# Antibody Fv substitutions against a Streptomyces DSBA-like protein

The target is a DSBA-like thioredoxin domain-containing protein from Streptomyces.

Target sequence (residues cited without a prefix): MFAEFAVISLARPRPFREPECMPSGMGWRRWVRQALPRRTARTCCWYHGGDWHAVSAMALDVLNRAWAQGIAAEDMEEFAVAHAAAAGADRWQSEALATLFSVSDAIQPASESGYVNGQHRSQAMLEAGVRRTVVLWIVPAT

Starting Fv (heavy chain H: and light chain L:, each numbered sequentially): VH: QVQLQESGPGLVKPSQTLSLTCSFSGFDSDEPAVWVGWIRQPSGKGLEWLAHISLQGDAGYNPSLKSRLTISKDTSKNQVSLKITSVTAADTAVYFCARNSLTIHAIDSWGQGTLVTVSS VL: DIQMTQSTSSLSASVGDRVTITCRASQSVDGYLNWYQQKPGKAVKLLIYWASILHSGVPSRFSGSGSGTDYTLTISSLQQEDFATYFCQQIYKGRATFGQGTKLEIK

Computed backbone of the complex, before any changes:
């Protein structure tokens, strides 16, 4: 199920791609970035190439609208892309939003130890000072 | 501290419109993943979800009752209102205001409820 | 819509007992199932969400389990304050449906 999370409450990201612009770890620096965010897009990599505040706002709007309409998890990516198009999102924003609602690509936290997926997007959101985002939370069978 | 307070008429005559108001505090009226809604419980019976509204204005309704229900919000007053048209004795119940969060997809706060009786 | 069934409407037990309350969904809810406690004159409390996660401040004697269509709430050692009515709930496609409730009474 897709759920809203505070970005600072996610486990510390440990990105392994793009080492020149995404150094490993952001421990206590997570708190500094929430106070002093970098808000400008950069050209160093895809993860820094656009406005994560706009993407986060669209993601939360998608979450609410999909909830009202009963959209299934597997249909969320298509629903999100349609919402982005209607909202006039640029290409990068549409791509970023689609990755947040793809069952295979979504930010997926593990319980204590970090991430099943989404460390680089979490890092980029922390650097931008994004406060809230959407994650995929899968309940294991018991 | 999240708090929810129901306000209603107590007694309503059949065929009239029942109006309920929920006043809330302890969270902002612009929270992006918070829904406020209404659940009712007839005496000695189970819980029935009626409607909920996001603080951004998206609404969901129980499909068996949708034609009689209108949910609305007043962000300036931190209030959510429900109207039920053409009431009958079957609408006699305790009505609860409830906060649903898409952080956990559960009702994490309930009001104490207000009794509404439909009687001639 | 998904119907939630609690087959036992009333259950009698003593302080210290292990109590199990069951809930069945008409179709799979993939573990997205919540449990609530209702006492007369008090606000309803969330106990467990997503089948097995305890809500903040809920005593560890409460636990939840299950998958697919079959779910259980367990109280490992019943206390005086646990006598209440318990509801299961699913919230699928933005619609909430509740079980009928199970009233837990003093034996």
């Amino acid at each position: 199920m897709f759920a809203e999370f505070a970005v600072i409450s996610l486990a510390r990201p440990r990105p392994f791609r793009e080492p020149e612009c995404m150094p490993s770890g952001m421990g206590w620096r997570r708190w500094v970035r929430q106070a002093l965010p970098r808000r400008t897009a950069r050209t160093c990599c895809w993860y820094h190439g656009g406005d994560w505040h706009a993407v986060s706002a669209m993601a939360l709007d998608v979450l609410n609208r999909a909830w009202a309409q009963g959209i299934a998890a597997e249909d969320m990516e298509e629903f999100a892309v349609a919402h982005a198009a209607a909202a006039g999102a640029d290409r990068w924003q549409s791509e970023a939003l689609a990755t947040l609602f793809s069952v295979s690509d979504a930010i997926q936290p593990a319980s204590e130890s970090g991430y099943v997926n989404g460390q680089h997007r979490s890092q980029a959101m922390l650097e931008a000072g994004v406060r809230r985002t959407v994650v995929l939370w899968i309940v294991p069978a018991t | 501290q999240v708090q929810l307070q129901e306000s209603g008429p107590g007694l309503v005559k059949p065929s009239q419109t029942l109006s309920l108001t929920c006043s809330f505090s302890g969270f902002d009226s612009d929270e992006p993943a918070v829904w406020v809604g209404w659940i009712r419980q007839p005496s000695g019976k189970g819980l029935e979800w009626l409607a909920h509204i996001s603080l951004q204005g998206d609404a969901g309704y129980n499909p068996s009752l949708k034609s009689r229900l209108t949910i609305s919000k007043d962000t300036s007053k931190n209030q959510v209102s429900l109207k039920i048209t053409s009431v009958t004795a079957a609408d006699t119940a305790v009505y609860f205001c409830a906060r649903n969060s898409l952080t956990i997809h559960a009702i994490d706060s309930w009001g104490q409820g207000t009794l509404v009786t439909v009687s001639s | 819509d998904i119907q939630m069934t609690q087959s036992t409407s009333s259950l009698s037990a003593s302080v210290g007992d292990r109590v199990t309350i069951t809930c069945r969904a008409s179709q799979s809810v993939d573990g997205y199932l919540n449990w609530y406690q209702q006492k007369p004159g008090k606000a309803v409390k969330l106990l467990i969400y997503w089948a097995s996660i305890l809500h903040s401040g809920v005593p560890s004697r409460f636990s939840g389990s299950g998958s697919g269509t079959d779910y259980t709430l367990t109280i490992s050692s019943l206390q005086q304050e646990d006598f209440a009515t318990y509801f299961c709930q699913q919230i699928y496609k933005g619609r909430a449906t509740f079980g009928q409730g199970t009233k837990l009474e003093i034996k």

Every structure and binding outcome here comes from prediction rather than measurement.

## Design 1: L:Y92L and L:K93R

As a result of L:Y92L and L:K93R, predicted affinity is gained. In CDR-L3, L:Tyr92 has no stable partner, while leucine brushes the target's Met1. L:Lys93 only grazes Gly70, whereas arginine lies along Gly70, Ile71 and Ala72, perhaps because its broad guanidinium group covers this loop better. H:Asp58 also gains contact with Asn64. Either substitution could be responsible, and both enter the current lead.

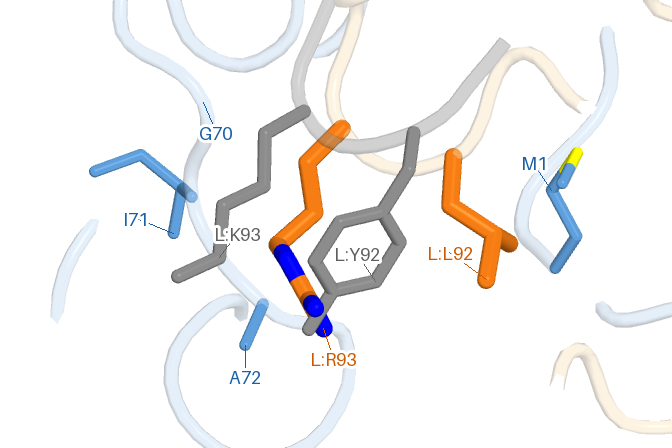
L:K93R and L:Y92L near Met1, Gly70, Ile71 and Ala72, with old side chains gray, new ones orange and target residues blue. Only one of the repeated predictions is pictured each time, with dashes for its possible hydrogen bonds; a bond that most other predictions lack is treated as absent in the text.

## Design 2: H:E31I

The model says H:E31I weakens the interface. H:Glu31 in CDR-H1 has no lasting contact, and isoleucine only skims Glu4 and Arg132. Meanwhile, H:Thr103 loses a hydrogen bond to Glu4, H:Asp58 leaves Asn64 and L:Arg93 leaves Ile71. These losses may outweigh the small gain.

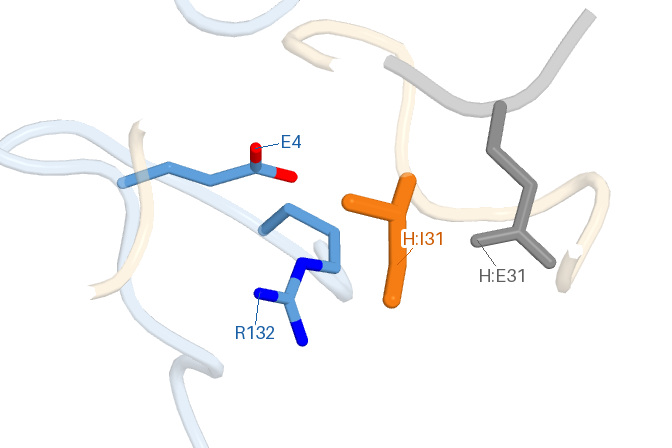
H:E31I beside target Glu4 and Arg132.

## Design 3: L:G31E and L:R93S

The computed annotation for L:G31E with L:R93S is strongly affinity-reducing. In the current lead, L:Gly31 of CDR-L1 grazes Val139 and L:Arg93 covers the Gly70 loop. The variant cannot be placed reliably. Serine may be too short to cover that loop, and glutamate may sit poorly beside valine.

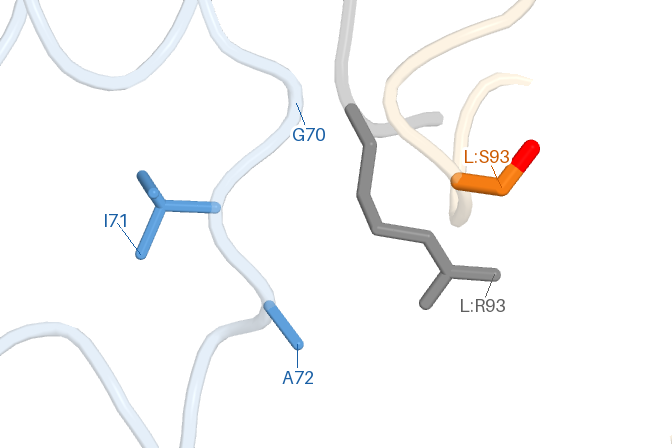
L:R93S with target Gly70, Ile71 and Ala72.

## Design 4: H:D58S and L:R93S

Here H:D58S and L:R93S sharply lower predicted binding. H:Asp58 in CDR-H2 normally rests against the helical residues Asn64 and Arg65, and with both side chains shortened no dependable complex emerges. Suspicion falls on L:R93S, shared with Design 3, although neither design isolates it.

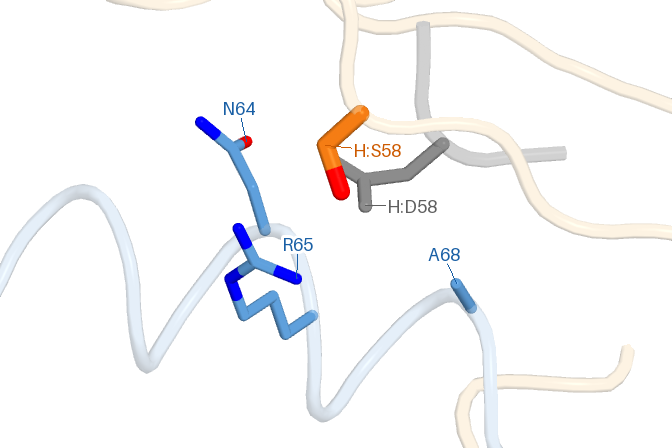
H:D58S with target Asn64, Arg65 and Ala68.

## Design 5: H:N100F and L:I53N

With H:N100F and L:I53N, predicted affinity is neither gained nor lost. H:Asn100 in CDR-H3 has only a faint contact with Trp67, which phenylalanine gives up. Position L:53 in CDR-L2 makes no steady contact either way. Both appear peripheral, and neither substitution is kept.

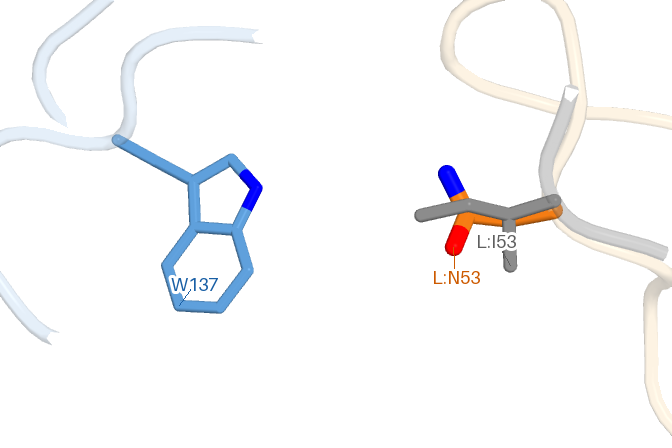
L:I53N shown with target Trp137.

## Design 6: H:W35L

The model says H:W35L greatly weakens the interface. H:Trp35 in CDR-H1 hydrogen-bonds to Asn64 and lies against Asn64, Trp67 and Ala68. Leucine is hydrophobic but lacks the indole's broad face and NH donor, which probably explains why the variant finds no convincing binding mode.

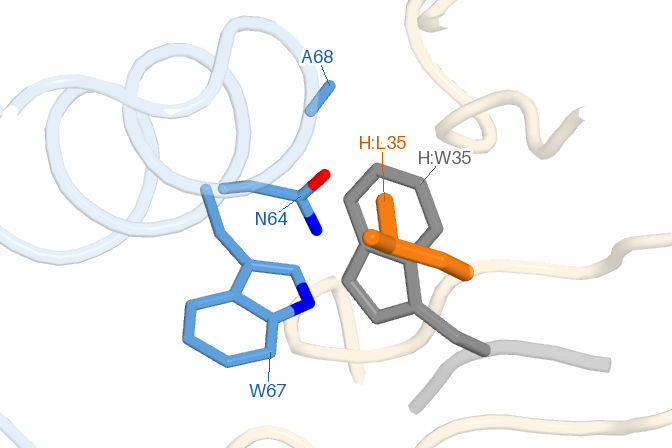
H:W35L beside target Asn64, Trp67 and Ala68.

## Design 7: L:W50R

The computed annotation for L:W50R is affinity-neutral. Tryptophan and arginine at this CDR-L2 position both rest on Trp137 and Val139. Arginine's long chain and flat tip can plausibly stand in for the ring. The current lead keeps tryptophan.

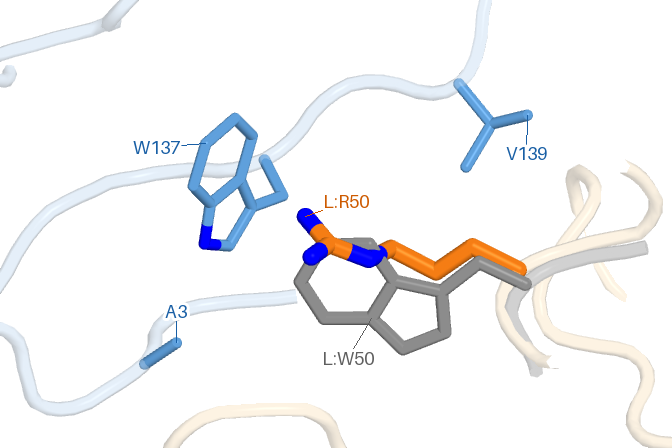
L:W50R with target Ala3, Trp137 and Val139.

## Design 8: H:T103D, L:W50F and L:I91M

Here H:T103D, L:W50F and L:I91M lower modelled binding steeply. Beforehand, H:Thr103 in CDR-H3 hydrogen-bonds to the backbone and side chain of Glu4, L:Trp50 meets Trp137 and Val139, and L:Ile91 meets Trp67. The variant's placement is uncertain. Repulsion between aspartate and Glu4 is plausible, but the light-chain changes may contribute.

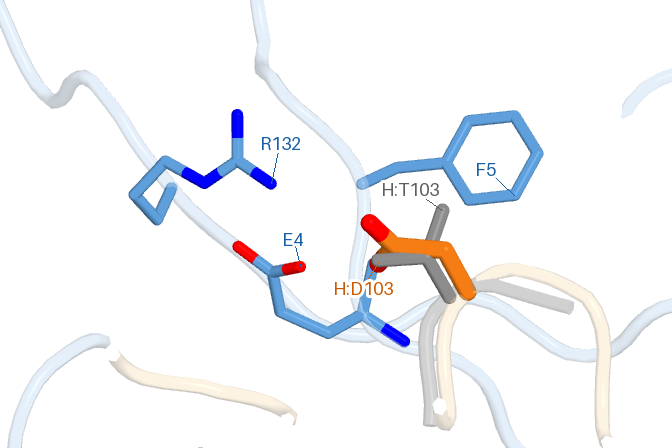
H:T103D laid onto the earlier design's pose, near target Glu4, Phe5 and Arg132.

## Design 9: H:Q56E

As a result of H:Q56E, much predicted affinity is lost. H:Gln56 in CDR-H2 hydrogen-bonds to Asn64, while the glutamate variant yields no trustworthy complex. Glutamate keeps the shape but removes a donor and adds a charge, which may be unwelcome near H:Asp58 and the target's Asp61.

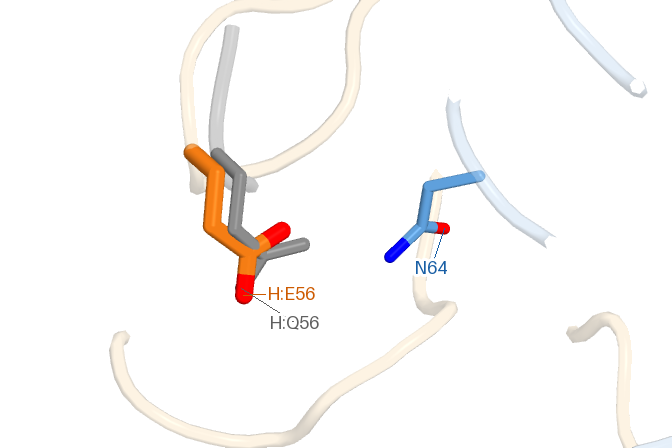
H:Q56E beside target Asn64.

## Design 10: H:A33S, H:D58Q and L:Y32W

The model says H:A33S, H:D58Q and L:Y32W together weaken the interface. Serine adds hydrogen bonds to Glu4 and Asn64 where H:Ala33 simply touches Glu4. H:Gln58 trades contact with Asn64 for a hydrogen bond to Asp61. In CDR-L1, tryptophan covers Met1, Trp137 and Val139 but forfeits L:Tyr32's bonds to the Met1 and Trp137 backbones.

Hydrogen bonds from H:Gln56 to Asn64 and H:Thr103 to Glu4 also disappear, so the losses seem to outweigh the gains.

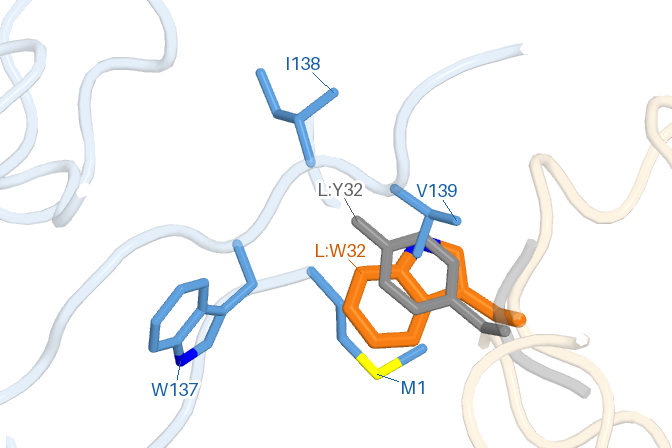
L:Y32W among target Met1, Trp137, Ile138 and Val139.

## Design 11: H:A33S, H:G60A and L:I91N

The computed annotation for H:A33S, H:G60A and L:I91N is affinity-enhancing. H:Ser33 in CDR-H1 bridges Glu4 on a strand and Asn64 on the helix through hydrogen bonds that alanine's methyl cannot make. H:Ala60 brushes Ala68, where glycine has no steady contact. L:Asn91 replaces isoleucine's nonpolar contact with a backbone hydrogen bond to Trp67, and L:Gly94 now bonds to that residue's backbone.

H:Asp58 gains a salt bridge to Arg65, while the bonds from H:Gln56 to Asn64 and H:Leu102 to Glu4 lapse. The new polar network may explain the gain, though no substitution can take sole credit. All three join the current lead.

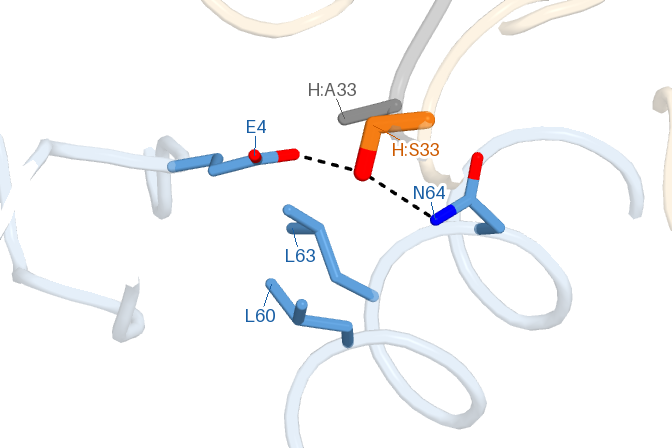
H:A33S with target Glu4, Leu60, Leu63 and Asn64.

## Design 12: H:H105E, L:N91D and L:G94R

Here H:H105E, L:N91D and L:G94R greatly lower expected binding. In the current lead, H:His105 of CDR-H3 lightly meets Phe2, Ala3 and Trp67, while L:Asn91 and L:Gly94 hold Trp67 through their backbones. No reliable arrangement remains. Burying acids beside Trp67 could be costly, and replacing glycine could distort CDR-L3.

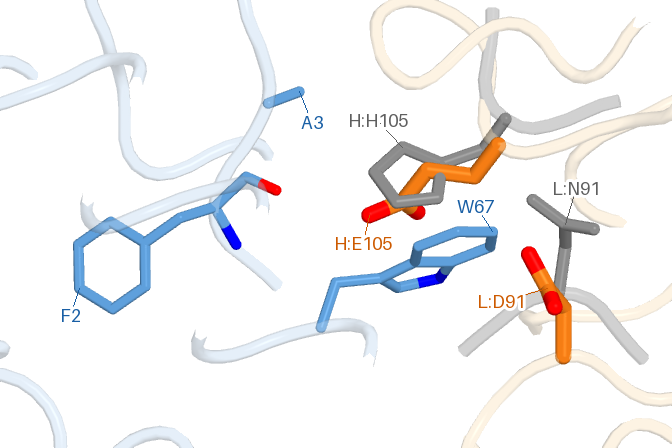
H:H105E and L:N91D laid onto the earlier design's pose, near target Phe2, Ala3 and Trp67.

## Design 13: H:D58N, H:L102A and L:R93F

With H:D58N, H:L102A and L:R93F, predicted affinity drops severely. The complex is too uncertain to show new contacts. Asparagine cannot keep the salt bridge to Arg65, and alanine lacks the bulk that H:Leu102 sets against Leu63, Asn64 and Trp67. Phenylalanine replaces arginine at Gly70 with a rigid ring. Any of these could matter.

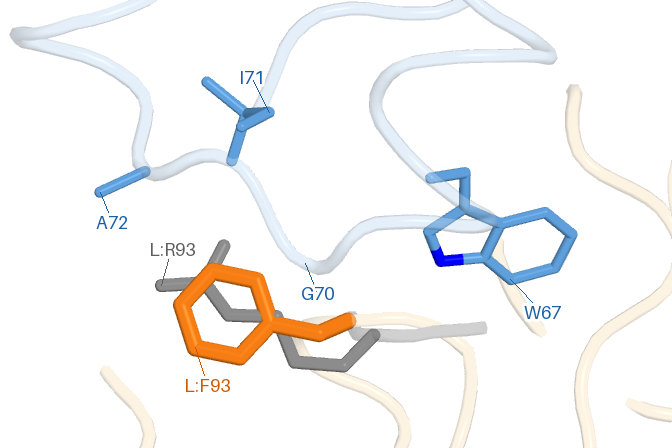
L:R93F with target Trp67, Gly70, Ile71 and Ala72.

## Design 14: L:G31A and L:Y32F

The model says L:G31A and L:Y32F weaken the interface. Alanine sits more firmly on Val139 than glycine does. Phenylalanine keeps Met1 but loses Val139 and the bonds to the Met1 and Trp137 backbones, and H:Leu102 slips off Leu63. The missing hydroxyl is a likely cause, although alanine may also shift the loop.

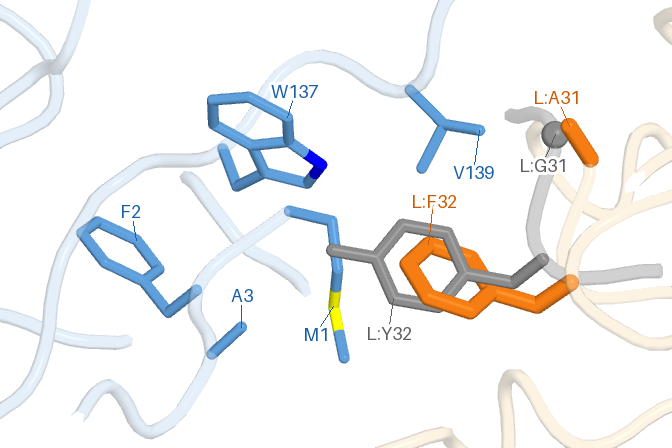
L:Y32F and L:G31A near target Met1, Trp137 and Val139.

## Design 15: H:S33H and H:T103Q

The computed annotation for H:S33H with H:T103Q is strongly affinity-reducing. Histidine still hydrogen-bonds to Glu4 but no longer to Asn64. Glutamine leans on Glu4, where threonine only skims Glu4 and Arg132. Larger side chains may crowd this spot, but the contacts do not fully explain so large a loss.

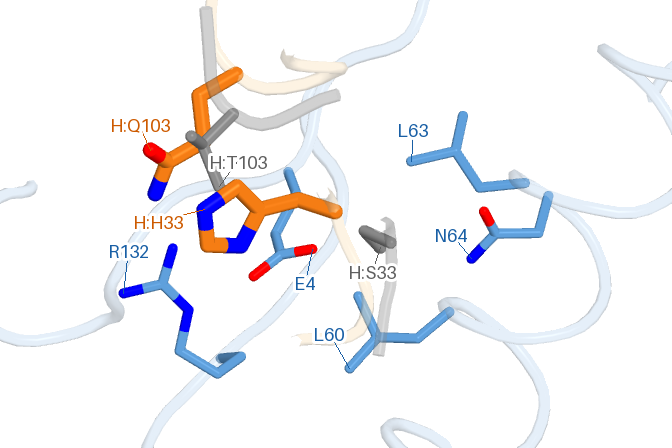
H:S33H and H:T103Q near target Glu4, Asn64 and Arg132.

## Design 16: L:G31K

Here L:G31K lowers predicted binding. Lysine contacts Val139 more fully than glycine, but neighbouring L:Tyr32 loses Val139 and its bonds to the Met1 and Trp137 backbones. New heavy-chain contacts with Glu4 apparently do not compensate. As in Design 14, a side chain here may displace the adjacent ring.

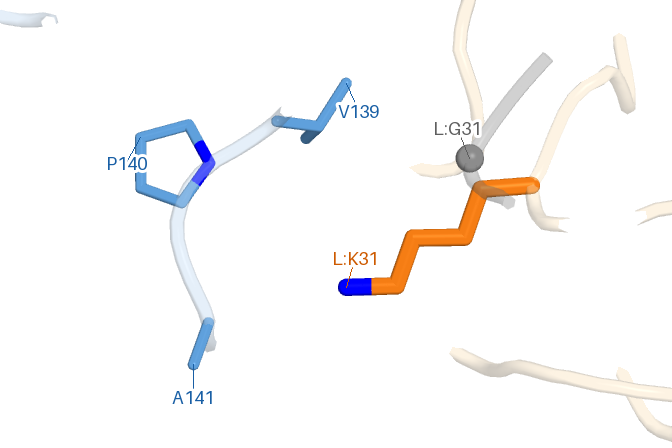
L:G31K beside target Val139, Pro140 and Ala141.

## Design 17: H:E31I

As a result of H:E31I on the current lead, predicted affinity is gained. Isoleucine again replaces an unengaged glutamate and just reaches Glu4 and Arg132. This time H:Pro32 and H:Ser33 settle against Glu4, with the serine adding a backbone hydrogen bond, although H:Asp58 loses its salt bridge and H:Asn100 leaves Trp67.

The contrast with Design 2 suggests that the benefit depends on the Design 11 substitutions, possibly nearby H:Ser33. H:E31I is kept.

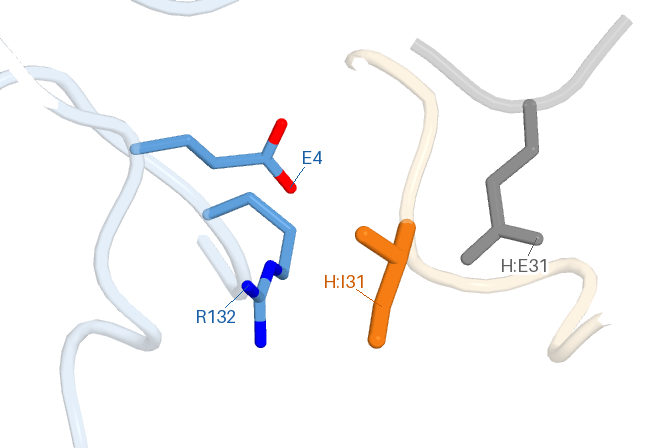
H:E31I near target Glu4 and Arg132, with the old binder laid onto the new pose.

## Final design

Design 17 ranks best, with predicted binding far above the start. It carries H:E31I, H:A33S, H:G60A, L:I91N, L:Y92L and L:K93R.

Final Fv: VH: QVQLQESGPGLVKPSQTLSLTCSFSGFDSDIPSVWVGWIRQPSGKGLEWLAHISLQGDAAYNPSLKSRLTISKDTSKNQVSLKITSVTAADTAVYFCARNSLTIHAIDSWGQGTLVTVSS VL: DIQMTQSTSSLSASVGDRVTITCRASQSVDGYLNWYQQKPGKAVKLLIYWASILHSGVPSRFSGSGSGTDYTLTISSLQQEDFATYFCQQNLRGRATFGQGTKLEIK

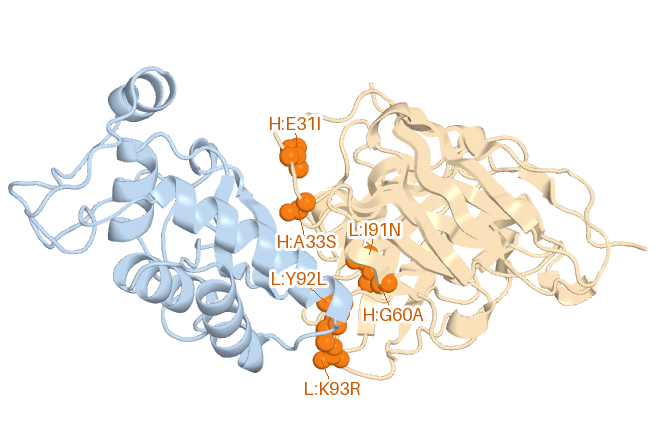
The final complex, with the target pale blue, the binder pale orange and side chains that differ from the start as orange spheres.

## What the predictions favor

On the target helix around Asn64 and Trp67, the predictions favor tryptophan at H:35, supported by leucine at H:102 and backbone hydrogen bonds from L:Asn91 and L:Gly94. H:Asp58 rests on Arg65. A small hydroxyl side chain at H:33 links the helix to Glu4, and in that setting isoleucine is preferred to glutamate at H:31.

Around Met1, Trp137 and Val139, they favor tyrosine at L:32 beside glycine at L:31, with L:Leu92 against Met1. Position L:50 accepts tryptophan or arginine, and arginine at L:93 appears to suit the Gly70 loop.

They disfavor leucine at H:35, glutamate at H:56 and lysine at L:31. Combined substitutions also caution, less directly, against acids facing Glu4 or Trp67, extra bulk at H:33 and H:103, and short side chains at H:102 and L:93.